# Exploring a minibinder's interface with an Enterococcus protein

The target was the SseB protein N-terminal domain-containing protein from Enterococcus, possibly just one domain of it.

Target sequence: MDFQEIKKELTENNPHSFLETVFENEQDENSPIIFSHTLEEQFEQAIQYLASDDTISLDDLSNWKESGFLVVAQTIDGDYIAGTNEQTFVIPVSLYKADIESYQLKLPDFFIAYTNKTIISSILPKEP

Starting minibinder: SKEKEKLAKEYQKQIDVIRDIIKNKFDKLSLKDRANIRRKLNSILSELIKVATPEQVKKGQMEIVEAVNEYKERQRKKEQ

All structures and effects here were computed rather than measured, with each outcome resting on a model's assessment of the predicted interface.

## Trial 1: Arg38 to Gln

Changing the binder's Arg38 to Gln, in helix 2, seemed to hurt predicted binding. Arginine had rested against target Ile34 and Ile76 and hydrogen-bonded to the backbone of Ile76 and Asp77. The shorter glutamine kept target Ile34 and bonded to Gln74, but apparently could not reach the loop.

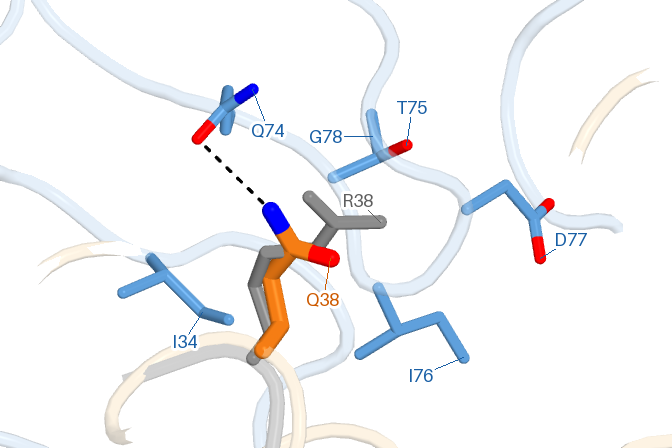
Arg38 to Gln, with the old side chain in gray, the new in orange, and target residues including Ile34, Gln74, Ile76 and Asp77 in blue. Here and below, any dashes link polar atoms that lie close in one sampled model; the description keeps to bonds found in a majority of the models.

## Trial 2: Gln61 to Phe

With Gln61 changed to Phe in helix 3, the binder was predicted to bind more tightly. A hydrogen bond to the backbone of target Gln42 gave way to packing against Ala46, Tyr49 and Leu50. This largely nonpolar face of a target helix probably suited an aromatic ring better than an amide. The variant became the current lead.

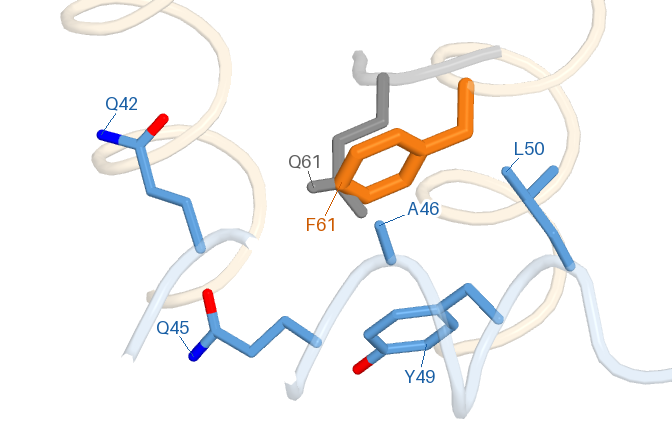
Gln61 to Phe beside target Gln42, Ala46, Tyr49 and Leu50.

## Trial 3: Val65 to Ala

Introducing Val65 to Ala into helix 3 was expected to weaken binding. Valine had touched target Val93 and Ser94, whereas alanine made no lasting contact, and binder Val68 also lost target Val93. A lone methyl group likely left this patch underfilled.

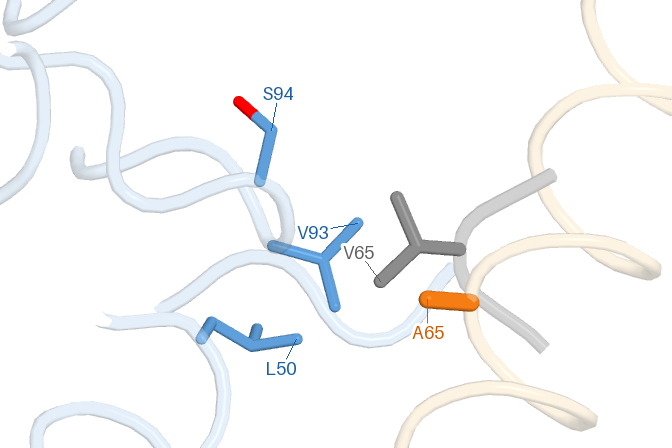
Val65 to Ala near target Leu50, Val93 and Ser94.

## Trial 4: Arg38 to Asn and Val65 to Leu

For the binder carrying Arg38 to Asn and Val65 to Leu, modelled association was strongly disfavored relative to the current lead. Asparagine retained only target Ile34, giving up the loop from Ile76 to Gly78. Leucine kept target Val93 and exchanged Ser94 for Leu50. Losing the loop echoed trial 1, although either change could have contributed.

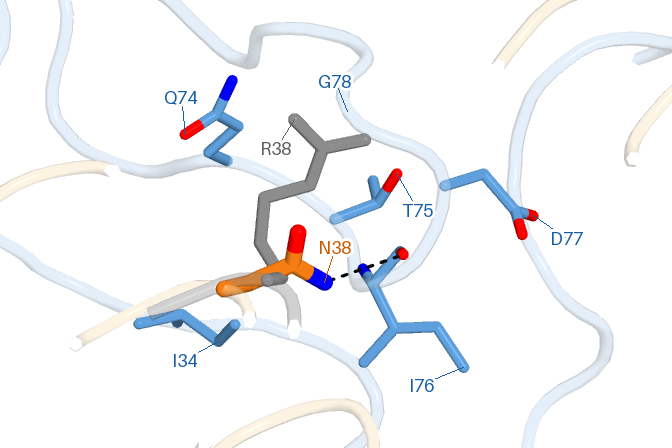
Arg38 to Asn with target Ile34 and Gln74 through Gly78.

## Trial 5: Asn42 to Glu

The Asn42 to Glu variant was expected to bind more weakly than the current lead. This helix 2 position lost its hydrogen bond to target Gln74 and made a backbone-mediated one with target Gln42. Glutamate is longer and its charged side chain cannot donate a hydrogen bond, so it may have been a poorer partner for Gln74.

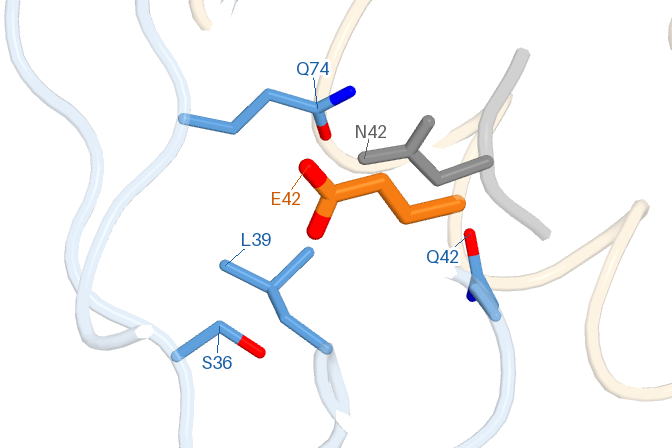
Asn42 to Glu among target Ser36, Leu39, Gln42 and Gln74.

## Trial 6: Asn42 to Ala

The prediction for Asn42 to Ala was a probable loss in affinity. Again the bond to target Gln74 disappeared and a backbone bond with target Gln42 appeared. Since alanine is small and neutral, the missing amide offered a better shared explanation for these losses than size or charge.

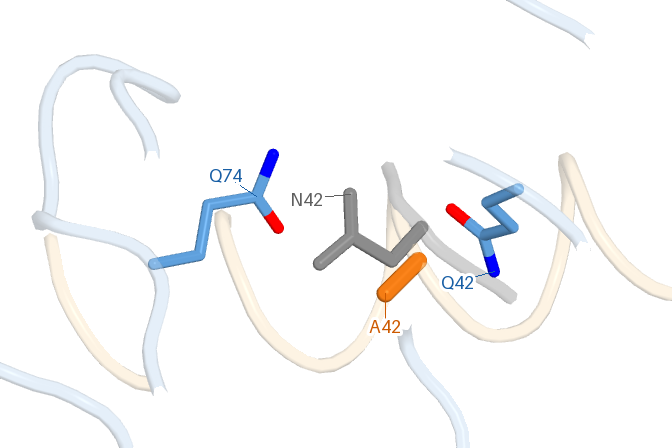
Asn42 to Ala beside target Gln42 and Gln74.

## Trial 7: Arg38 to Glu and Ile49 to Ser

Together, Arg38 to Glu and Ile49 to Ser seemed to hurt predicted binding badly. The binder could not be placed reliably, leaving its new contacts unknown. Putting a negative charge near target Asp77 and removing isoleucine's packing against target Gln45 were both plausible causes.

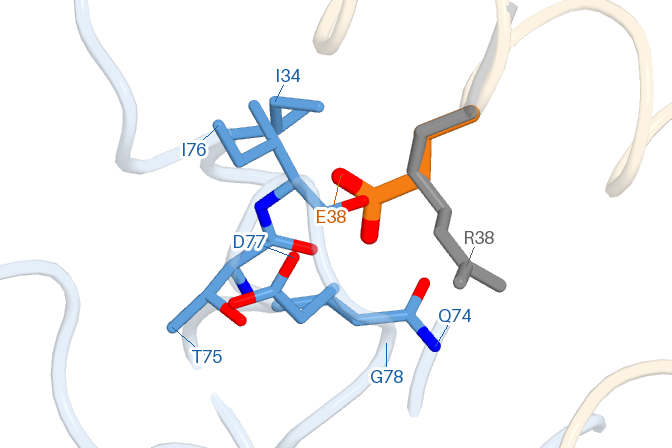
Arg38 to Glu, with the variant overlaid on the earlier pose near target Ile34, Ile76 and Asp77.

## Trial 8: Ile49 to His

With Ile49 changed to His in helix 2, the binder was modelled as binding more loosely. Histidine still lay against target Gln45 and added a hydrogen bond to it, while binder Val68 lost target Val93. The local contacts did not explain the decline.

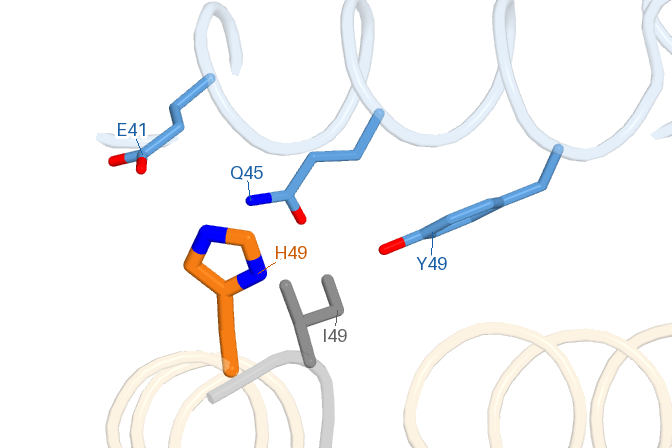
Ile49 to His near target Glu41, Gln45 and Tyr49.

## Trial 9: Pro54 to Ile

When Pro54 to Ile was introduced into helix 3, predicted binding weakened. Either side chain leaned on target Tyr49, so the contacts gave no clear reason. Proline often suits the beginning of a helix and may have helped shape the binder here.

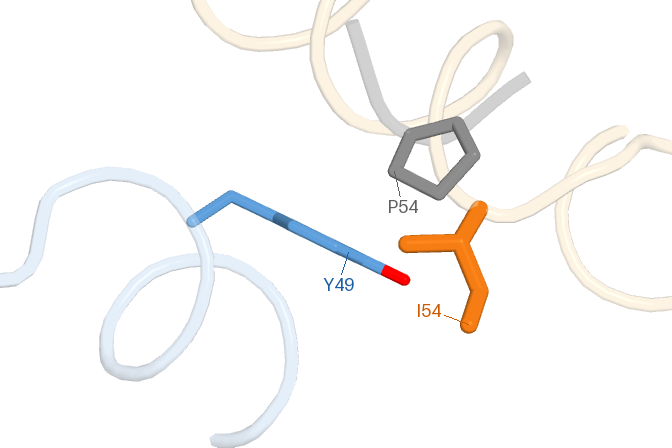
Pro54 to Ile beside target Tyr49.

## Trial 10: Asn42 to Lys and Ile49 to Gln

With Asn42 to Lys and Ile49 to Gln, computed association was far less favorable than for the current lead. Lysine bonded to target Ser36 instead of Gln74, and glutamine replaced packing against target Gln45 with a hydrogen bond. The result fitted earlier losses at both positions without separating their contributions.

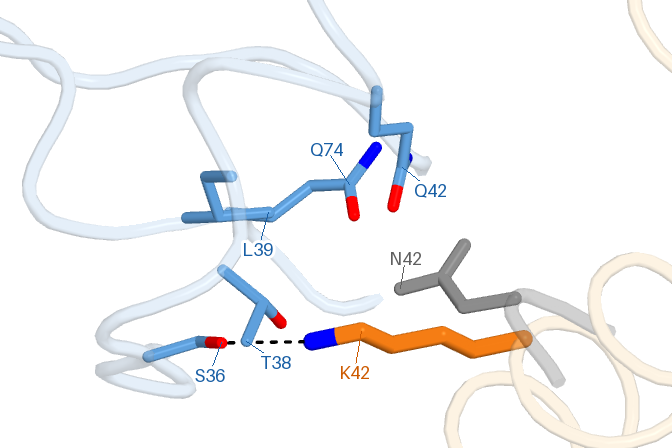
Asn42 to Lys with target Ser36, Gln42 and Gln74.

## Trial 11: Arg34 to Tyr and Lys72 to Met

The variant combining Arg34 to Tyr and Lys72 to Met was expected to bind much more weakly than the current lead. Arg34, in helix 2, had touched target Ile76, while Lys72, in helix 3, had lain against target Asp77 and formed a salt bridge with Asp79. No dependable arrangement emerged for the variant, but removing positive charges near this acidic patch may have been costly.

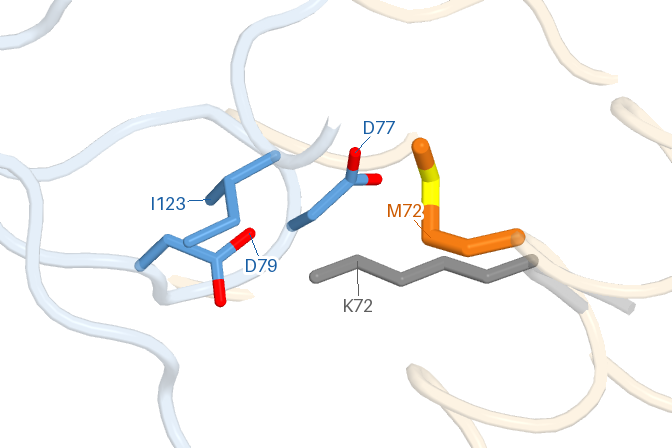
Lys72 to Met, with the variant overlaid on the earlier pose near target Asp77, Asp79 and Ile123.

## Trial 12: Val65 to Phe and Val68 to Leu

Val65 to Phe with Val68 to Leu probably made no real difference to predicted affinity. Phenylalanine kept target Val93 and Ser94 and added Leu50, but leucine lost Val93 and only grazed Asp77 and Gly78. Binder Arg38 also switched its hydrogen bonding from the target loop to Gln74. Gains and losses may have cancelled, and neither change was kept.

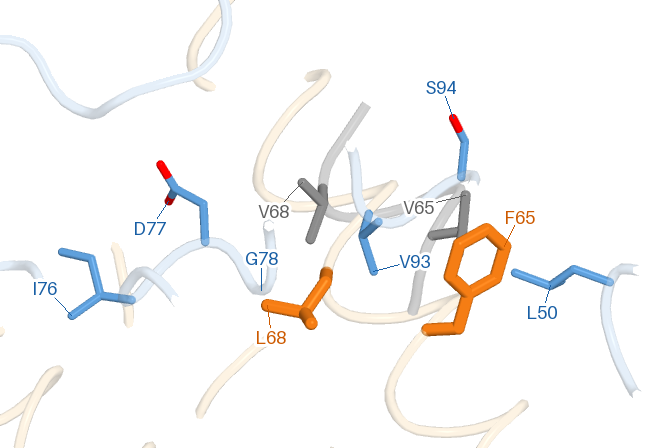
Val65 to Phe and Val68 to Leu near target Leu50, Asp77, Gly78, Val93 and Ser94.

## Trial 13: Val57 to Tyr

The Val57 to Tyr change in helix 3 appeared to harm modelled binding. Tyrosine kept target Tyr49 and reached Gln45, but binder Arg38 lost its bond to target Asp77, and binder Val68 left target Val93. The larger ring may have gained local contact by unsettling the fit elsewhere.

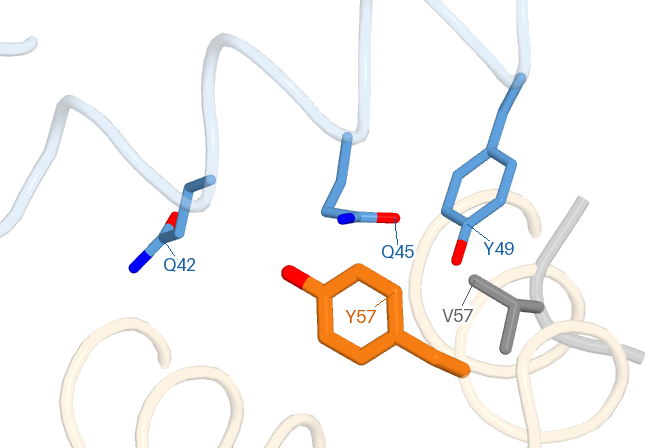
Val57 to Tyr beside target Gln42, Gln45 and Tyr49.

## Trial 14: Phe61 to Leu

As for Phe61 to Leu, the binder was predicted to hold the target more loosely. Leucine touched target Gln45 and Tyr49 but missed Ala46 and Leu50. Being hydrophobic was apparently insufficient without the ring's breadth to span the patch.

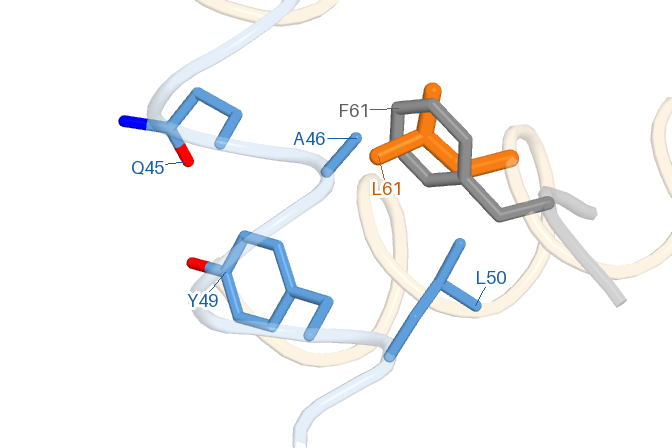
Phe61 to Leu with target Gln45, Ala46, Tyr49 and Leu50.

## Trial 15: Tyr71 to Trp

Introducing Tyr71 to Trp into helix 3 weakened computed binding. Tyrosine had only brushed target Asp77, whereas tryptophan hydrogen-bonded to it. However, binder Arg38 lost its bond to target Ile76 and binder Val68 lost target Val93, which perhaps outweighed the gains here and along helix 2.

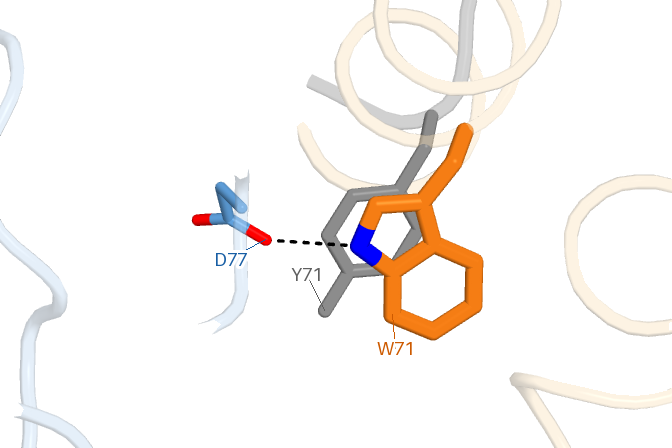
Tyr71 to Trp beside target Asp77.

## Trial 16: Lys72 to Asn

For the binder carrying Lys72 to Asn, predicted association was heavily disfavored relative to the current lead. Asparagine bonded to the backbone of target Asp77, but the salt bridge to Asp79 vanished, and binder Arg38 and Val68 lost contacts with Asp77. As in trial 11, this suggested that the acidic patch needed a long, positive partner.

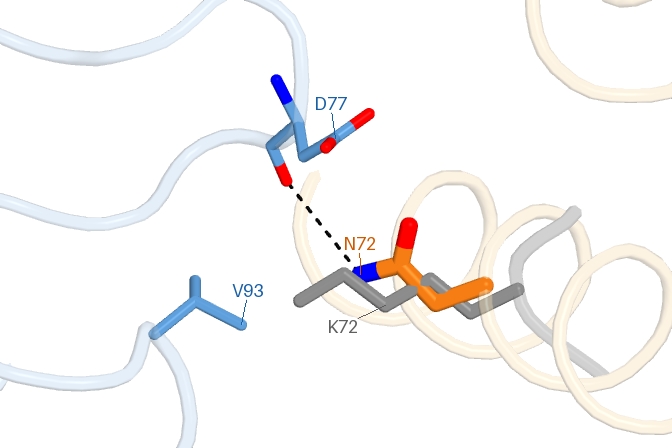
Lys72 to Asn, with the old binder overlaid on the new pose near target Asp77 and Val93.

## Trial 17: Ile21 to Leu and Lys58 to Arg

The variant with Ile21 to Leu and Lys58 to Arg was expected to bind more tightly than the current lead. Position 21, in helix 1, had no persistent target contact before or after. In helix 3, lysine had merely skimmed target Tyr49, whereas arginine hydrogen-bonded to the backbone of Tyr49 and Ala51.

Arginine's guanidinium group suits the exposed carbonyls at a helix end, but its effect was not isolated from that of Leu21. Although binder Arg38 lost target Ile76, both changes joined Phe61 in the current lead.

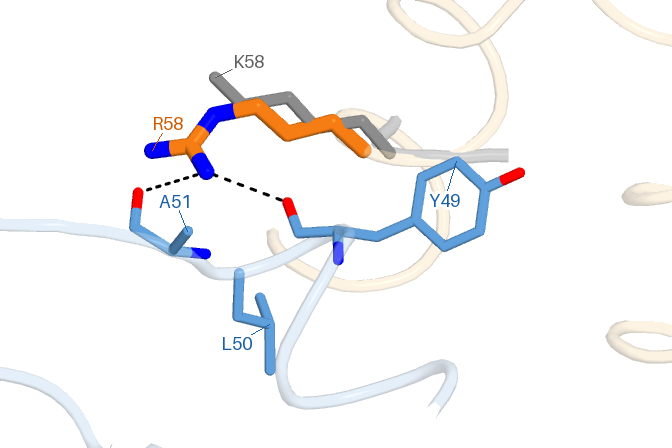
Lys58 to Arg near target Tyr49, Leu50 and Ala51.

## Trial 18: Leu31 to Asn

The prediction for Leu31 to Asn, in helix 2, pointed to a large gain in affinity. Asparagine preserved leucine's packing against target Asn30 and Pro32 and added a hydrogen bond to the Asn30 backbone. An amide of similar size probably suited this polar loop better. Binder Lys32 also gained packing against target Glu29, and binder Lys72 bonded to the backbone of target Ile123. The change was kept.

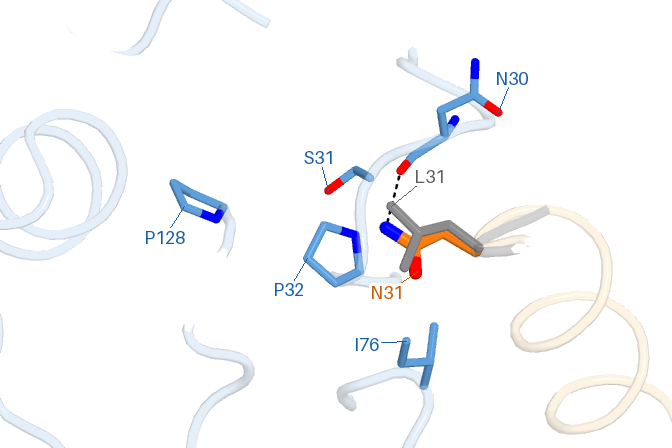
Leu31 to Asn beside target Asn30, Ser31 and Pro32.

## The resulting design

The best design carried Ile21 to Leu, Leu31 to Asn, Lys58 to Arg and Gln61 to Phe. It was predicted to bind far better than the starting minibinder, with a confidently modelled interface.

Final sequence: SKEKEKLAKEYQKQIDVIRDLIKNKFDKLSNKDRANIRRKLNSILSELIKVATPEQVRKGFMEIVEAVNEYKERQRKKEQ

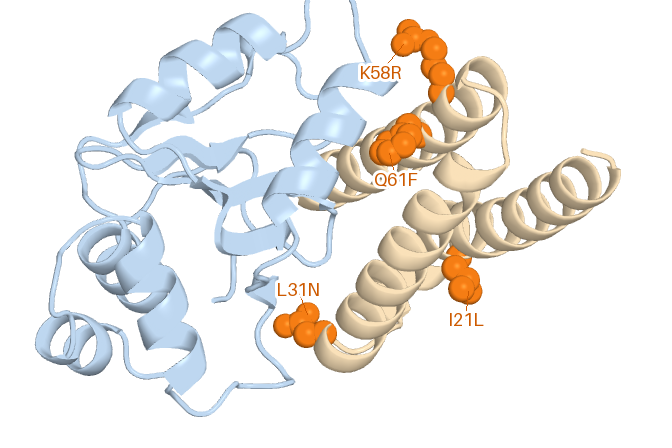
The final complex, with the target in pale blue, the binder in pale orange and side chains that differ from the start as orange spheres.

## What this target wants from a binder

Along binder helix 2, the predictions favored polar groups with the proper reach: a compact amide at position 31 for the target's Asn30 backbone, arginine at 38 for the loop around target Asp77, and asparagine at 42 for target Gln74. Nonpolar isoleucine was preferred at 49, against target Gln45 and Tyr49.

Along helix 3, they favored an aromatic ring at 61 across target Ala46, Tyr49 and Leu50, at least valine's bulk at 65 beside target Val93, and lysine at 72 for target Asp79. Arginine at 58, facing the backbone of target Tyr49 and Ala51, was favored in combination with binder Leu21.

The predictions argued against removing positive charge at binder positions 38 or 72, replacing Asn42 or Pro54, shrinking 61 or 65, making 49 polar, or enlarging 57 or 71. An added hydrogen bond often failed to improve modelled binding, so each new contact had to be weighed against those it displaced.